Researcher: How does a nanobody grip a surface that mixes acidic side chains, lysines and hydrophobic groups across helices and loops? Burying a charge costs hydration unless a partner replaces the water, while nonpolar groups need a close fit. Our target is a phage tail assembly protein from Listeria.

Target sequence: MLNLQQLQAKTINIVWVDGETISLNQPTVKIIRKIEVSGGELEGVVDAVHEIINNNASGRKFSKKEIEELPMHALKAIASEVAEFKAEADNNPN

Starting nanobody: QVQLQESGGGLVQAGESLRLSCAASGGADDIVSMGWFRQAPGKEREFVASIRLFSHERYAMDFVKGRFTISRDNSKNTLYLQMNSLKPEDTAVYYCAARTLELRGGRFIWEIYWGQGTQVTVSS

Predicted complex (target, then binder):
């Protein structure tokens, strides 16, 4: 029996600047599609990262300003980790 | 432009080991993941293993699980593939690949770069 509730997806774990580990829920198809339709525009990626990081296990809230004030390297790291879920699926046989 | 140079291939007997290397240059700061693919004669190129640069997470296909280990030396921008318990069916050209995420003109652009390949031949 296929149980969608039990399907384990990789989690994204981030140690925030204050030292707290933030466990992100797996990005949904809807969120991944938002990144794709933005065409990679920086503001679109910022908006997507903001939505994704606020979907975390502890319910911690992050402002859009907190995302916008990240060093570009940090924003890039978060975005690449989310995008690599899609790339890994593309490399695996279904 | 990222340039990738593989080395370490060769002719070995079944059961022996090889270590492949891939040196990355020319834009390595944009690399977000690196991996190995292989292509046997008359077959399509297939994914073998990868490593994510930020999380250090590794992924390998089941057909090499337990035999191949992917690793990276950040200080030298060099990717490795330790290949143990080699079998004749592992015979292929092994390609290094790097995925980059570049910010250009206000957009994140994904690219993939390939090395020239290194031949691995495993005789029975």
């Amino acid at each position: 029996m296929l149980n969608l509730q039990q399907l384990q997806a990789k989690t994204i774990n981030i140690v925030w600047v204050d030292g707290e580990t933030i466990s992100l829920n797996q990005p949904t198809v809807k969120i991944i599609r938002k990144i794709e339709v933005s065409g990679g525009e920086l503001e679109g990626v910022v908006d997507a990262v903001h939505e994704i990081i606020n979907n975390n296990a502890s319910g911690r809230k992050f402002s859009k300003k907190e995302i916008e004030e990240l060093p570009m390297h940090a924003l890039k790291a978060i975005a690449s980790e989310v995008a690599e879920f899609k790339a890994e699926a593309d490399n695996n046989p279904n | 432009q990222v340039q990738l140079q593989e080395s370490g291939g060769g002719l070995v007997q079944a059961g022996e080991s090889l270590r492949l290397s891939c040196a990355a240059s020319g834009g390595a700061d944009d690399i977000v993941s690196m991996g190995w693919f292989r292509q046997a004669p008359g077959k399509e190129r297939e994914f073998v293993a990868s490593i994510r640069l930020f999380s250090h997470e590794r992924y390998a296909m089941d057909f090499v699980k337990g035999r191949f280990t992917i690793s990276r030396d950040n200080s030298k921008n060099t990717l490795y593939l330790q290949m143990n318990s080699l079998k004749p069916e592992d015979t292929a050209v092994y390609y290094c690949a790097a995925r980059t995420l570049e910010l250009r003109g206000g957009r994140f652009i994904w690219e993939i770069y390939w090395g020239q390949g290194t031949q691995v031949t495993v005789s029975s």

Modeller: Every structure and every effect on binding here comes from computation, and none is measured. Numbering runs sequentially along each chain and follows no antibody scheme. Each round alters the current lead and is compared with it.

Researcher: We begin with R52L and F54L, in the binder's CDR2 loop. What happens?

Modeller: The pair ranks lower. Leucines replace a positive charge and an aromatic ring, but neither this variant nor the starting design has a reliable placement on the target, so contacts cannot explain the drop.

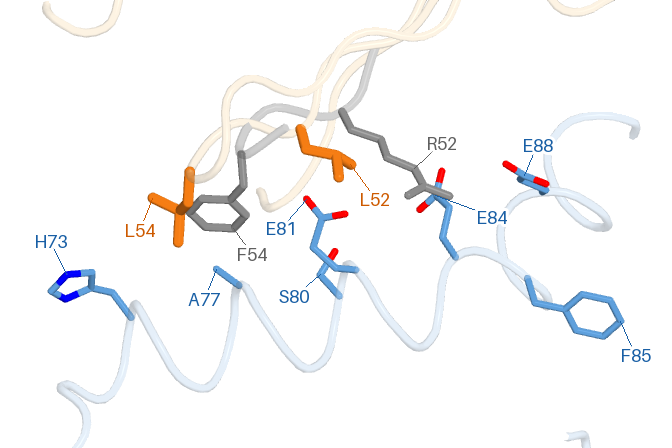
R52L and F54L near target S80, E81, E84 and F85, with old side chains gray, new ones orange and target residues blue. In every panel, a dashed line is a polar contact in that particular model; a bond that most other predictions lack is treated as absent in the text.

Researcher: What about S55D, in the same loop?

Modeller: It ranks lower. A small hydroxyl side chain becomes a carboxylate, which is costlier to bury, although the pose is too uncertain to identify its neighbours.

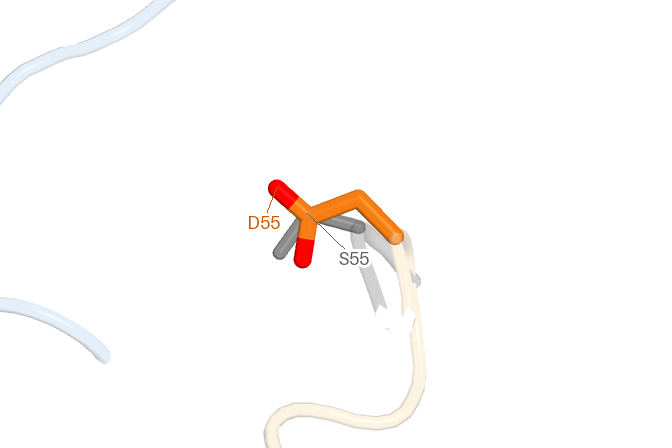
S55D, with the old binder laid onto the new pose and no target residue close enough to draw.

Researcher: And S55N?

Modeller: Lower as well, still without a dependable pose. Asparagine resembles aspartate but is neutral, so charge alone is unlikely to explain both results.

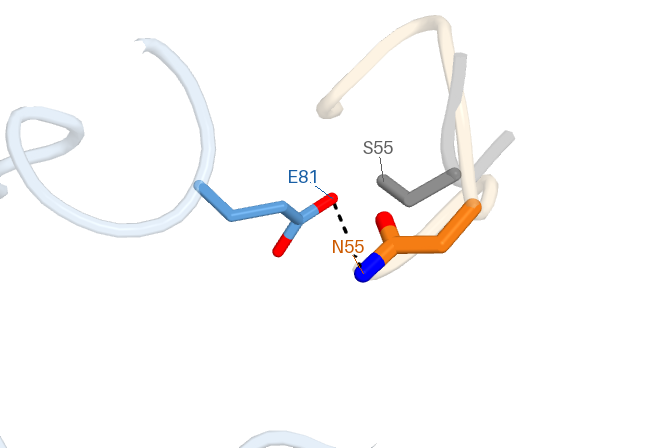
S55N beside target E81.

Researcher: How do D30N in CDR1 and R107P in CDR3 fare?

Modeller: Together they rank lower. Both remove a charge, and proline also restricts the backbone. With the complex unresolved, I cannot assign the loss to either.

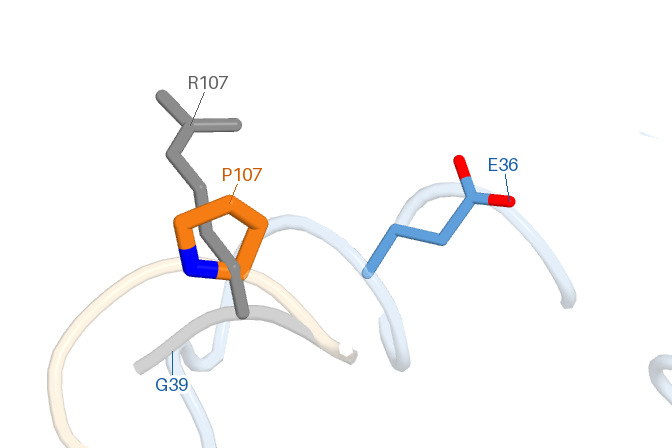
R107P near target E36 and G39, with the old binder laid onto the new pose.

Researcher: What does F54G do?

Modeller: It lowers the ranking. Glycine removes the ring and loosens CDR2. Either might matter, but there are no trustworthy contacts to decide between them.

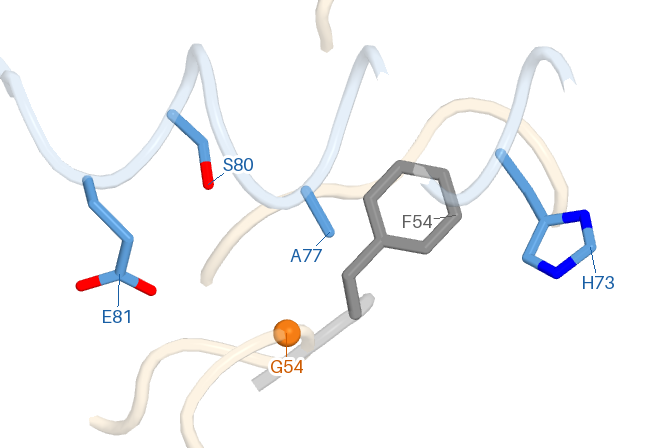
F54G near target H73, A77, S80 and E81.

Researcher: Next come R52V and S55Y.

Modeller: That variant ranks lower. CDR2 trades a long cation for a short hydrophobic branch and gains a bulky ring nearby. How it meets the target remains unclear.

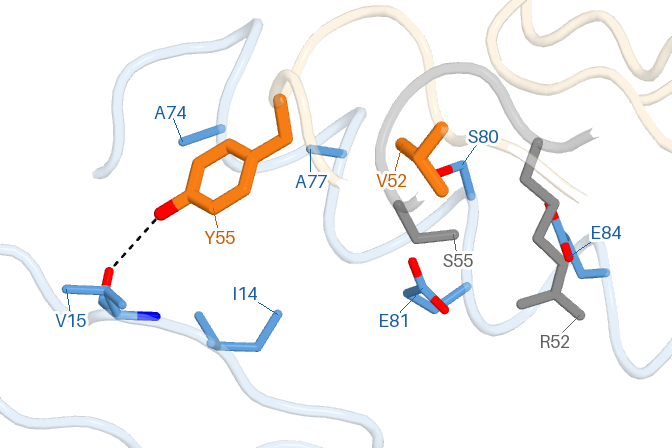
R52V and S55Y with target residues including A77, S80, E81 and E84.

Researcher: What about reversing a CDR3 charge with R99E?

Modeller: The ranking is essentially unchanged, and the pose stays uncertain. The starting design remains the current lead.

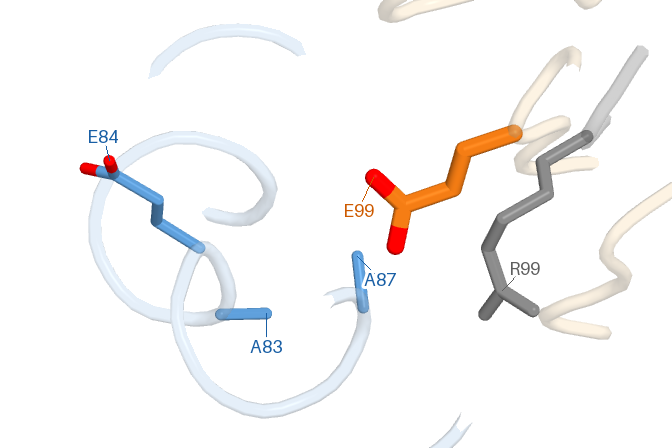
R99E near target A83, E84 and A87.

Researcher: And Y59W in CDR2 with R99Y?

Modeller: These rank lower. One ring grows and another replaces a charge, but the added aromatic surface yields no well-defined complex to interpret.

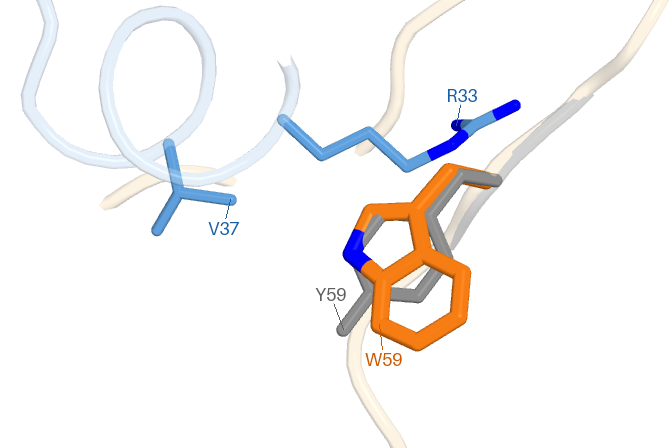
Y59W near target R33 and V37, with the old binder laid onto the new pose.

Researcher: What follows from L103F and G106N, both in CDR3?

Modeller: The design ranks higher and becomes the current lead. It now has a credible pose, in which F103 rests against target L42 and M72, nonpolar side chains that suit a phenyl ring. Binder N106 forms a hydrogen bond from its backbone to that of target L42. That bond does not itself require asparagine, and the two replacements arrive together, so neither earns the credit alone.

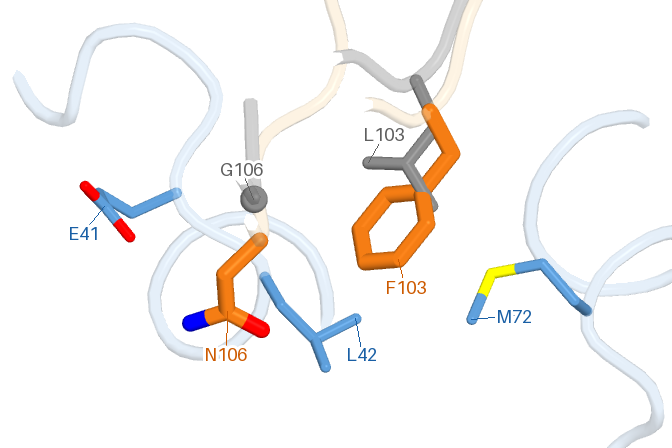
G106N and L103F with target E41, L42 and M72.

Researcher: This round touches each CDR, with A28I, F54Y and W110P.

Modeller: It ranks higher, and all three carry forward. Y54 lies against target A77 and S80 as phenylalanine does, adding a hydroxyl compatible with this partly polar surface. Binder position 28 has no persistent contact before or after. P110 gives up tryptophan's packing against target I35 and A83. The contacts do not explain the gain, though proline might favor a useful CDR3 shape.

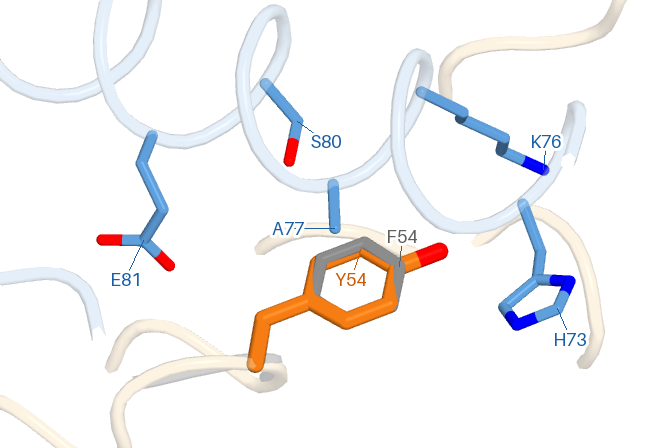
F54Y near target H73, K76, A77, S80 and E81.

Researcher: How about S55T and R58P in CDR2?

Modeller: They rank higher, giving a new current lead. T55 keeps serine's hydrogen bond to target E81 and, with its extra methyl group, also packs against that residue. Position 58 makes no lasting contact in either form. Elsewhere, binder F108 gains contact with target M72, while Y54 loses target S80. Closer packing or a stiffer loop could each contribute.

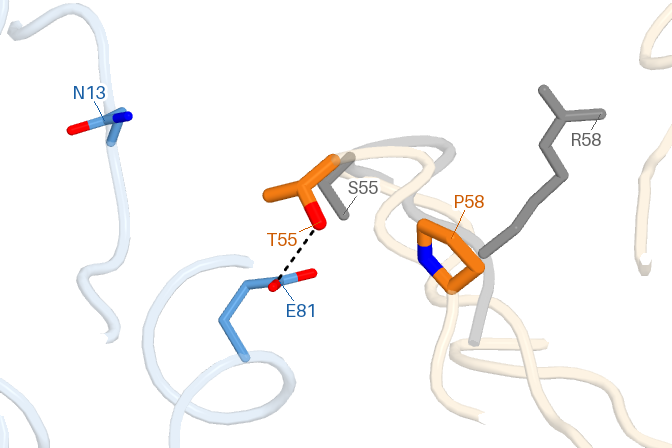
S55T and R58P with target N13 and E81.

Researcher: What happens with Y59T and, in CDR3, F108T?

Modeller: The design ranks far lower and loses its reliable pose. In the current lead, Y59 leans on target E88, while F108 nestles among target L42, V45, M72, L75 and K76 and makes a backbone hydrogen bond with G40. Threonine is probably too small and polar to fill that largely hydrophobic pocket, although losing Y59 may matter too.

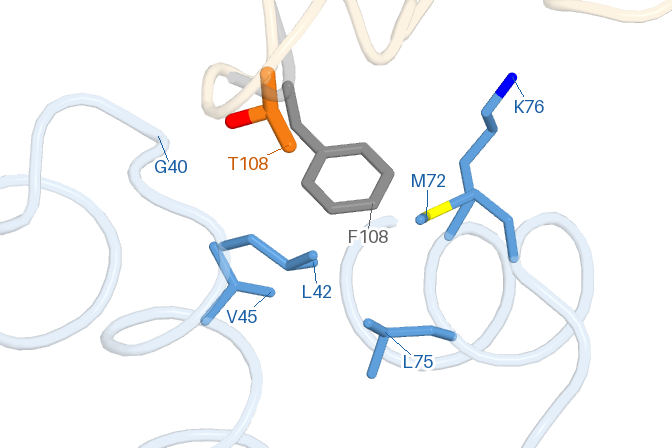
F108T among target G40, L42, V45, M72, L75 and K76.

Researcher: And T55D alone?

Modeller: Far lower. Threonine's hydrogen bond and packing with target E81 disappear, and aspartate finds no stable partner. The pose shifts, costing binder S33 its hydrogen bond to target E84, F47 its contact with target N91, and R52 its bond to the E81 backbone. Repulsion from E81 is plausible. Since neutral asparagine also ranks lower in the starting design, the broader inference is that this position prefers a small hydroxyl side chain.

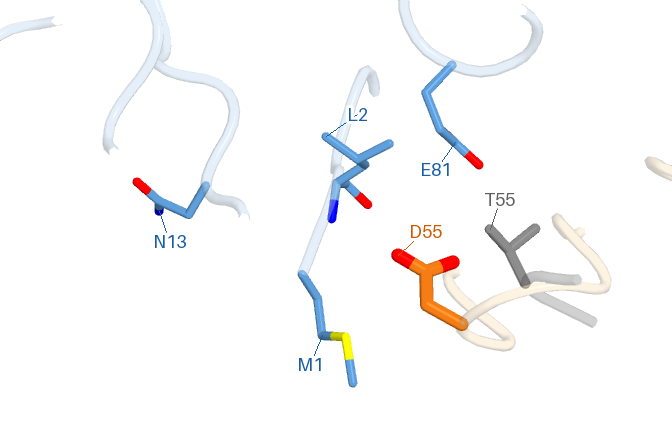
T55D with target M1, L2, N13 and E81.

Researcher: What comes of R52G with R107K?

Modeller: A much lower ranking, with no convincing placement. In the current lead, R52 forms salt bridges with target E81 and E88, bonds to the E81 backbone and lies along E84 and F85. Binder R107 pairs with target E41, rests on G40 and E41, and bonds to the G39 backbone. Glycine removes a whole side chain, and lysine keeps the charge without arginine's flat array of hydrogen bond donors. Either loss could be responsible.

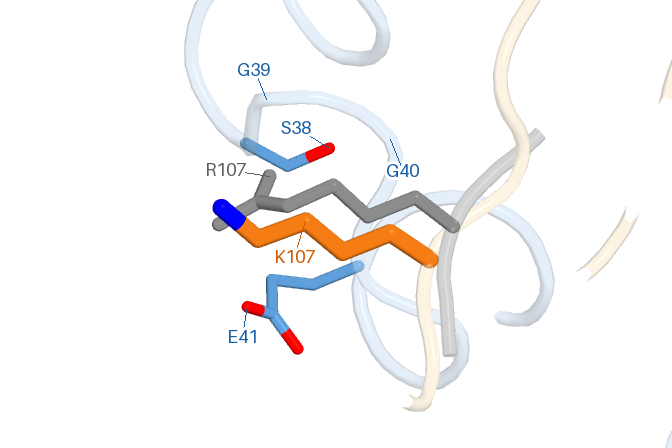
R107K beside target S38, G39, G40 and E41.

Researcher: Then Y59S with R107F?

Modeller: This also ranks far lower. S59 still touches target E88, and F107 covers target G39, G40 and E41, but the ring cannot supply arginine's salt bridge or hydrogen bond. Binder R52 and T55 also lose their hydrogen bonds to target E81. Packing alone seems a poor substitute for these polar contacts.

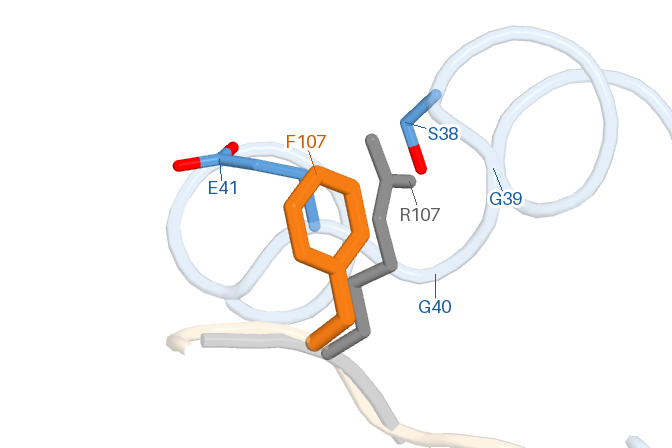
R107F beside target S38, G39, G40 and E41.

Researcher: How do S33A in CDR1, E57S in CDR2 and F103L fare?

Modeller: They rank far lower, and the pose becomes uncertain. Alanine lacks the hydroxyl that lets S33 bond to target E84. Serine shortens E57, which lies against target K10, and leucine removes the ring resting on target L42 and M72. This fits a role for F103 without isolating it.

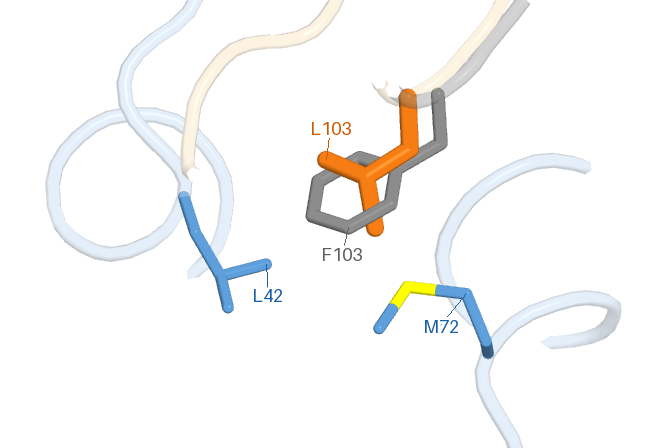
F103L near target L42 and M72.

Researcher: What does V32A do in CDR1?

Modeller: It ranks higher and is kept. Valine presses against target S80, whereas alanine only grazes it. Meanwhile, binder Y54 regains contact with S80 and L101 reaches target A79. Trimming this side chain may let its neighbours settle closer to the helix.

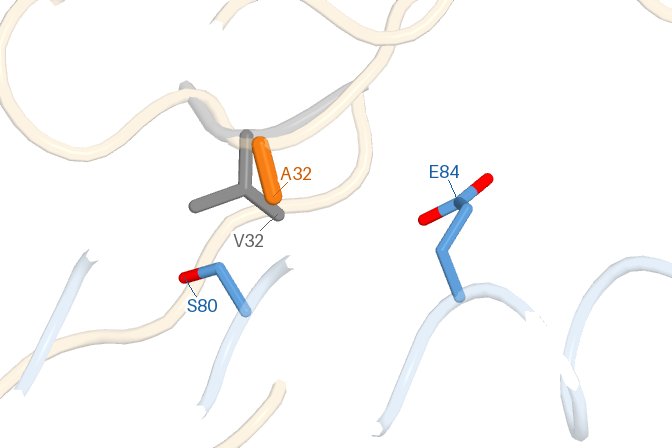
V32A near target S80 and E84.

Researcher: What about Y59H with R107H?

Modeller: The pair ranks much lower. H59 retains contact with target E88 but loses the hydrogen bond that Y59 now makes to target N92. H107 stays against target G40 and E41, without the E41 salt bridge or the bonds to the S38 and G39 backbone. A backbone hydrogen bond between binder D29 and target K76 also goes. Histidine is shorter than either original and mostly neutral, which could explain the missing polar links.

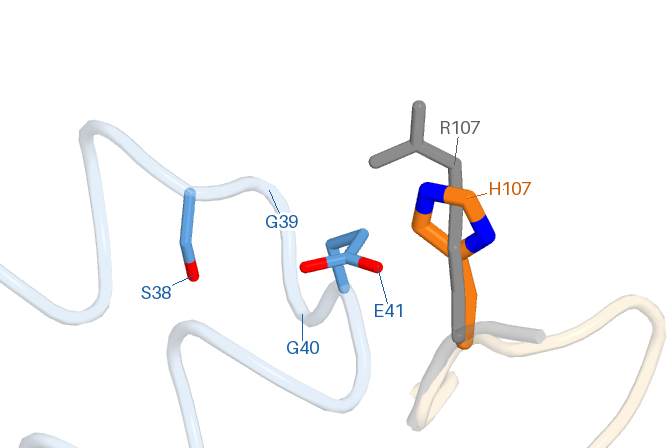
R107H beside target S38, G39, G40 and E41.

Researcher: And S33T with R107N?

Modeller: Far lower, with no dependable pose. Threonine keeps a hydroxyl, but its methyl might crowd the bond to target E84. Asparagine lacks the charge and reach that R107 brings to the target stretch from S38 to E41. Their effects cannot be separated.

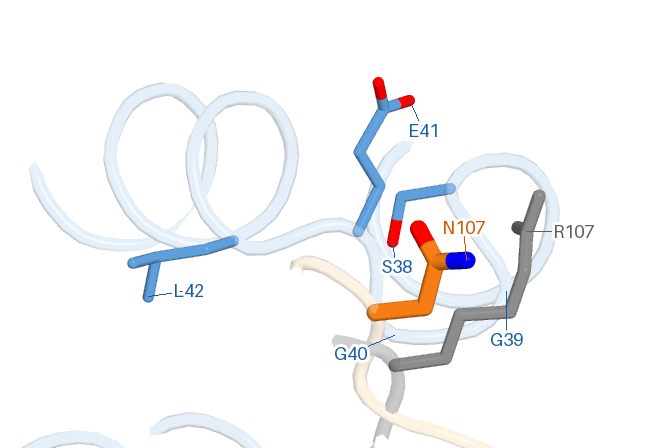
R107N with target S38, G39, G40, E41 and L42.

Researcher: Which design comes out best overall?

Modeller: The one carrying A28I, V32A, F54Y, S55T, R58P, L103F, G106N and W110P. It ranks far higher than the start, and its interface is predicted with moderate confidence.

Final sequence: QVQLQESGGGLVQAGESLRLSCAASGGIDDIASMGWFRQAPGKEREFVASIRLYTHEPYAMDFVKGRFTISRDNSKNTLYLQMNSLKPEDTAVYYCAARTLEFRGNRFIPEIYWGQGTQVTVSS

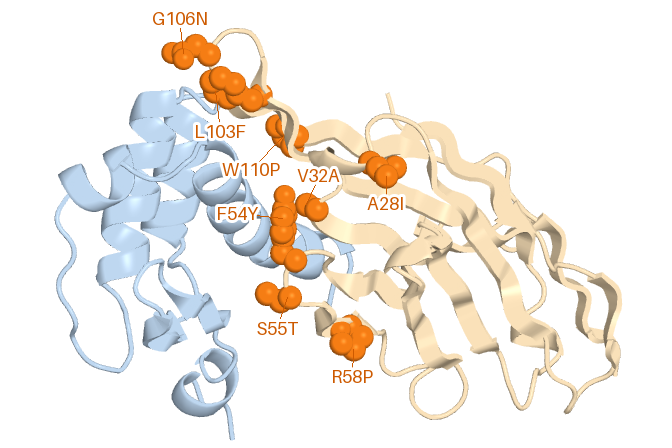
The final complex, with the target pale blue, the binder pale orange and side chains that differ from the start as orange spheres.

Researcher: So what does this target want from a binder?

Modeller: The predictions favor aromatic CDR3 side chains, F103 and F108, on the hydrophobic patch around target L42 and M72. Beside them, binder N106 and F108 pair with the target's loop backbone, and arginine at 107 reaches both target E41 and the neighbouring backbone.

Along the acidic helix, they favor positive charge and hydroxyl groups: R52 for target E81 and E88, T55 for E81, and S33 for E84. Binder Y54 and Y59 lie against this helix, with a small residue at 32 apparently leaving room. Binder D30 pairs with target K76, and framework F37, F47 and M61 cover target N91 and N92, though no round isolates their value.

The predictions argue against aspartate at binder position 55. They also discourage shrinking the rings at 59, 103 and 108 or replacing S33, R52 or R107, even with similar residues, although that evidence comes from combined replacements.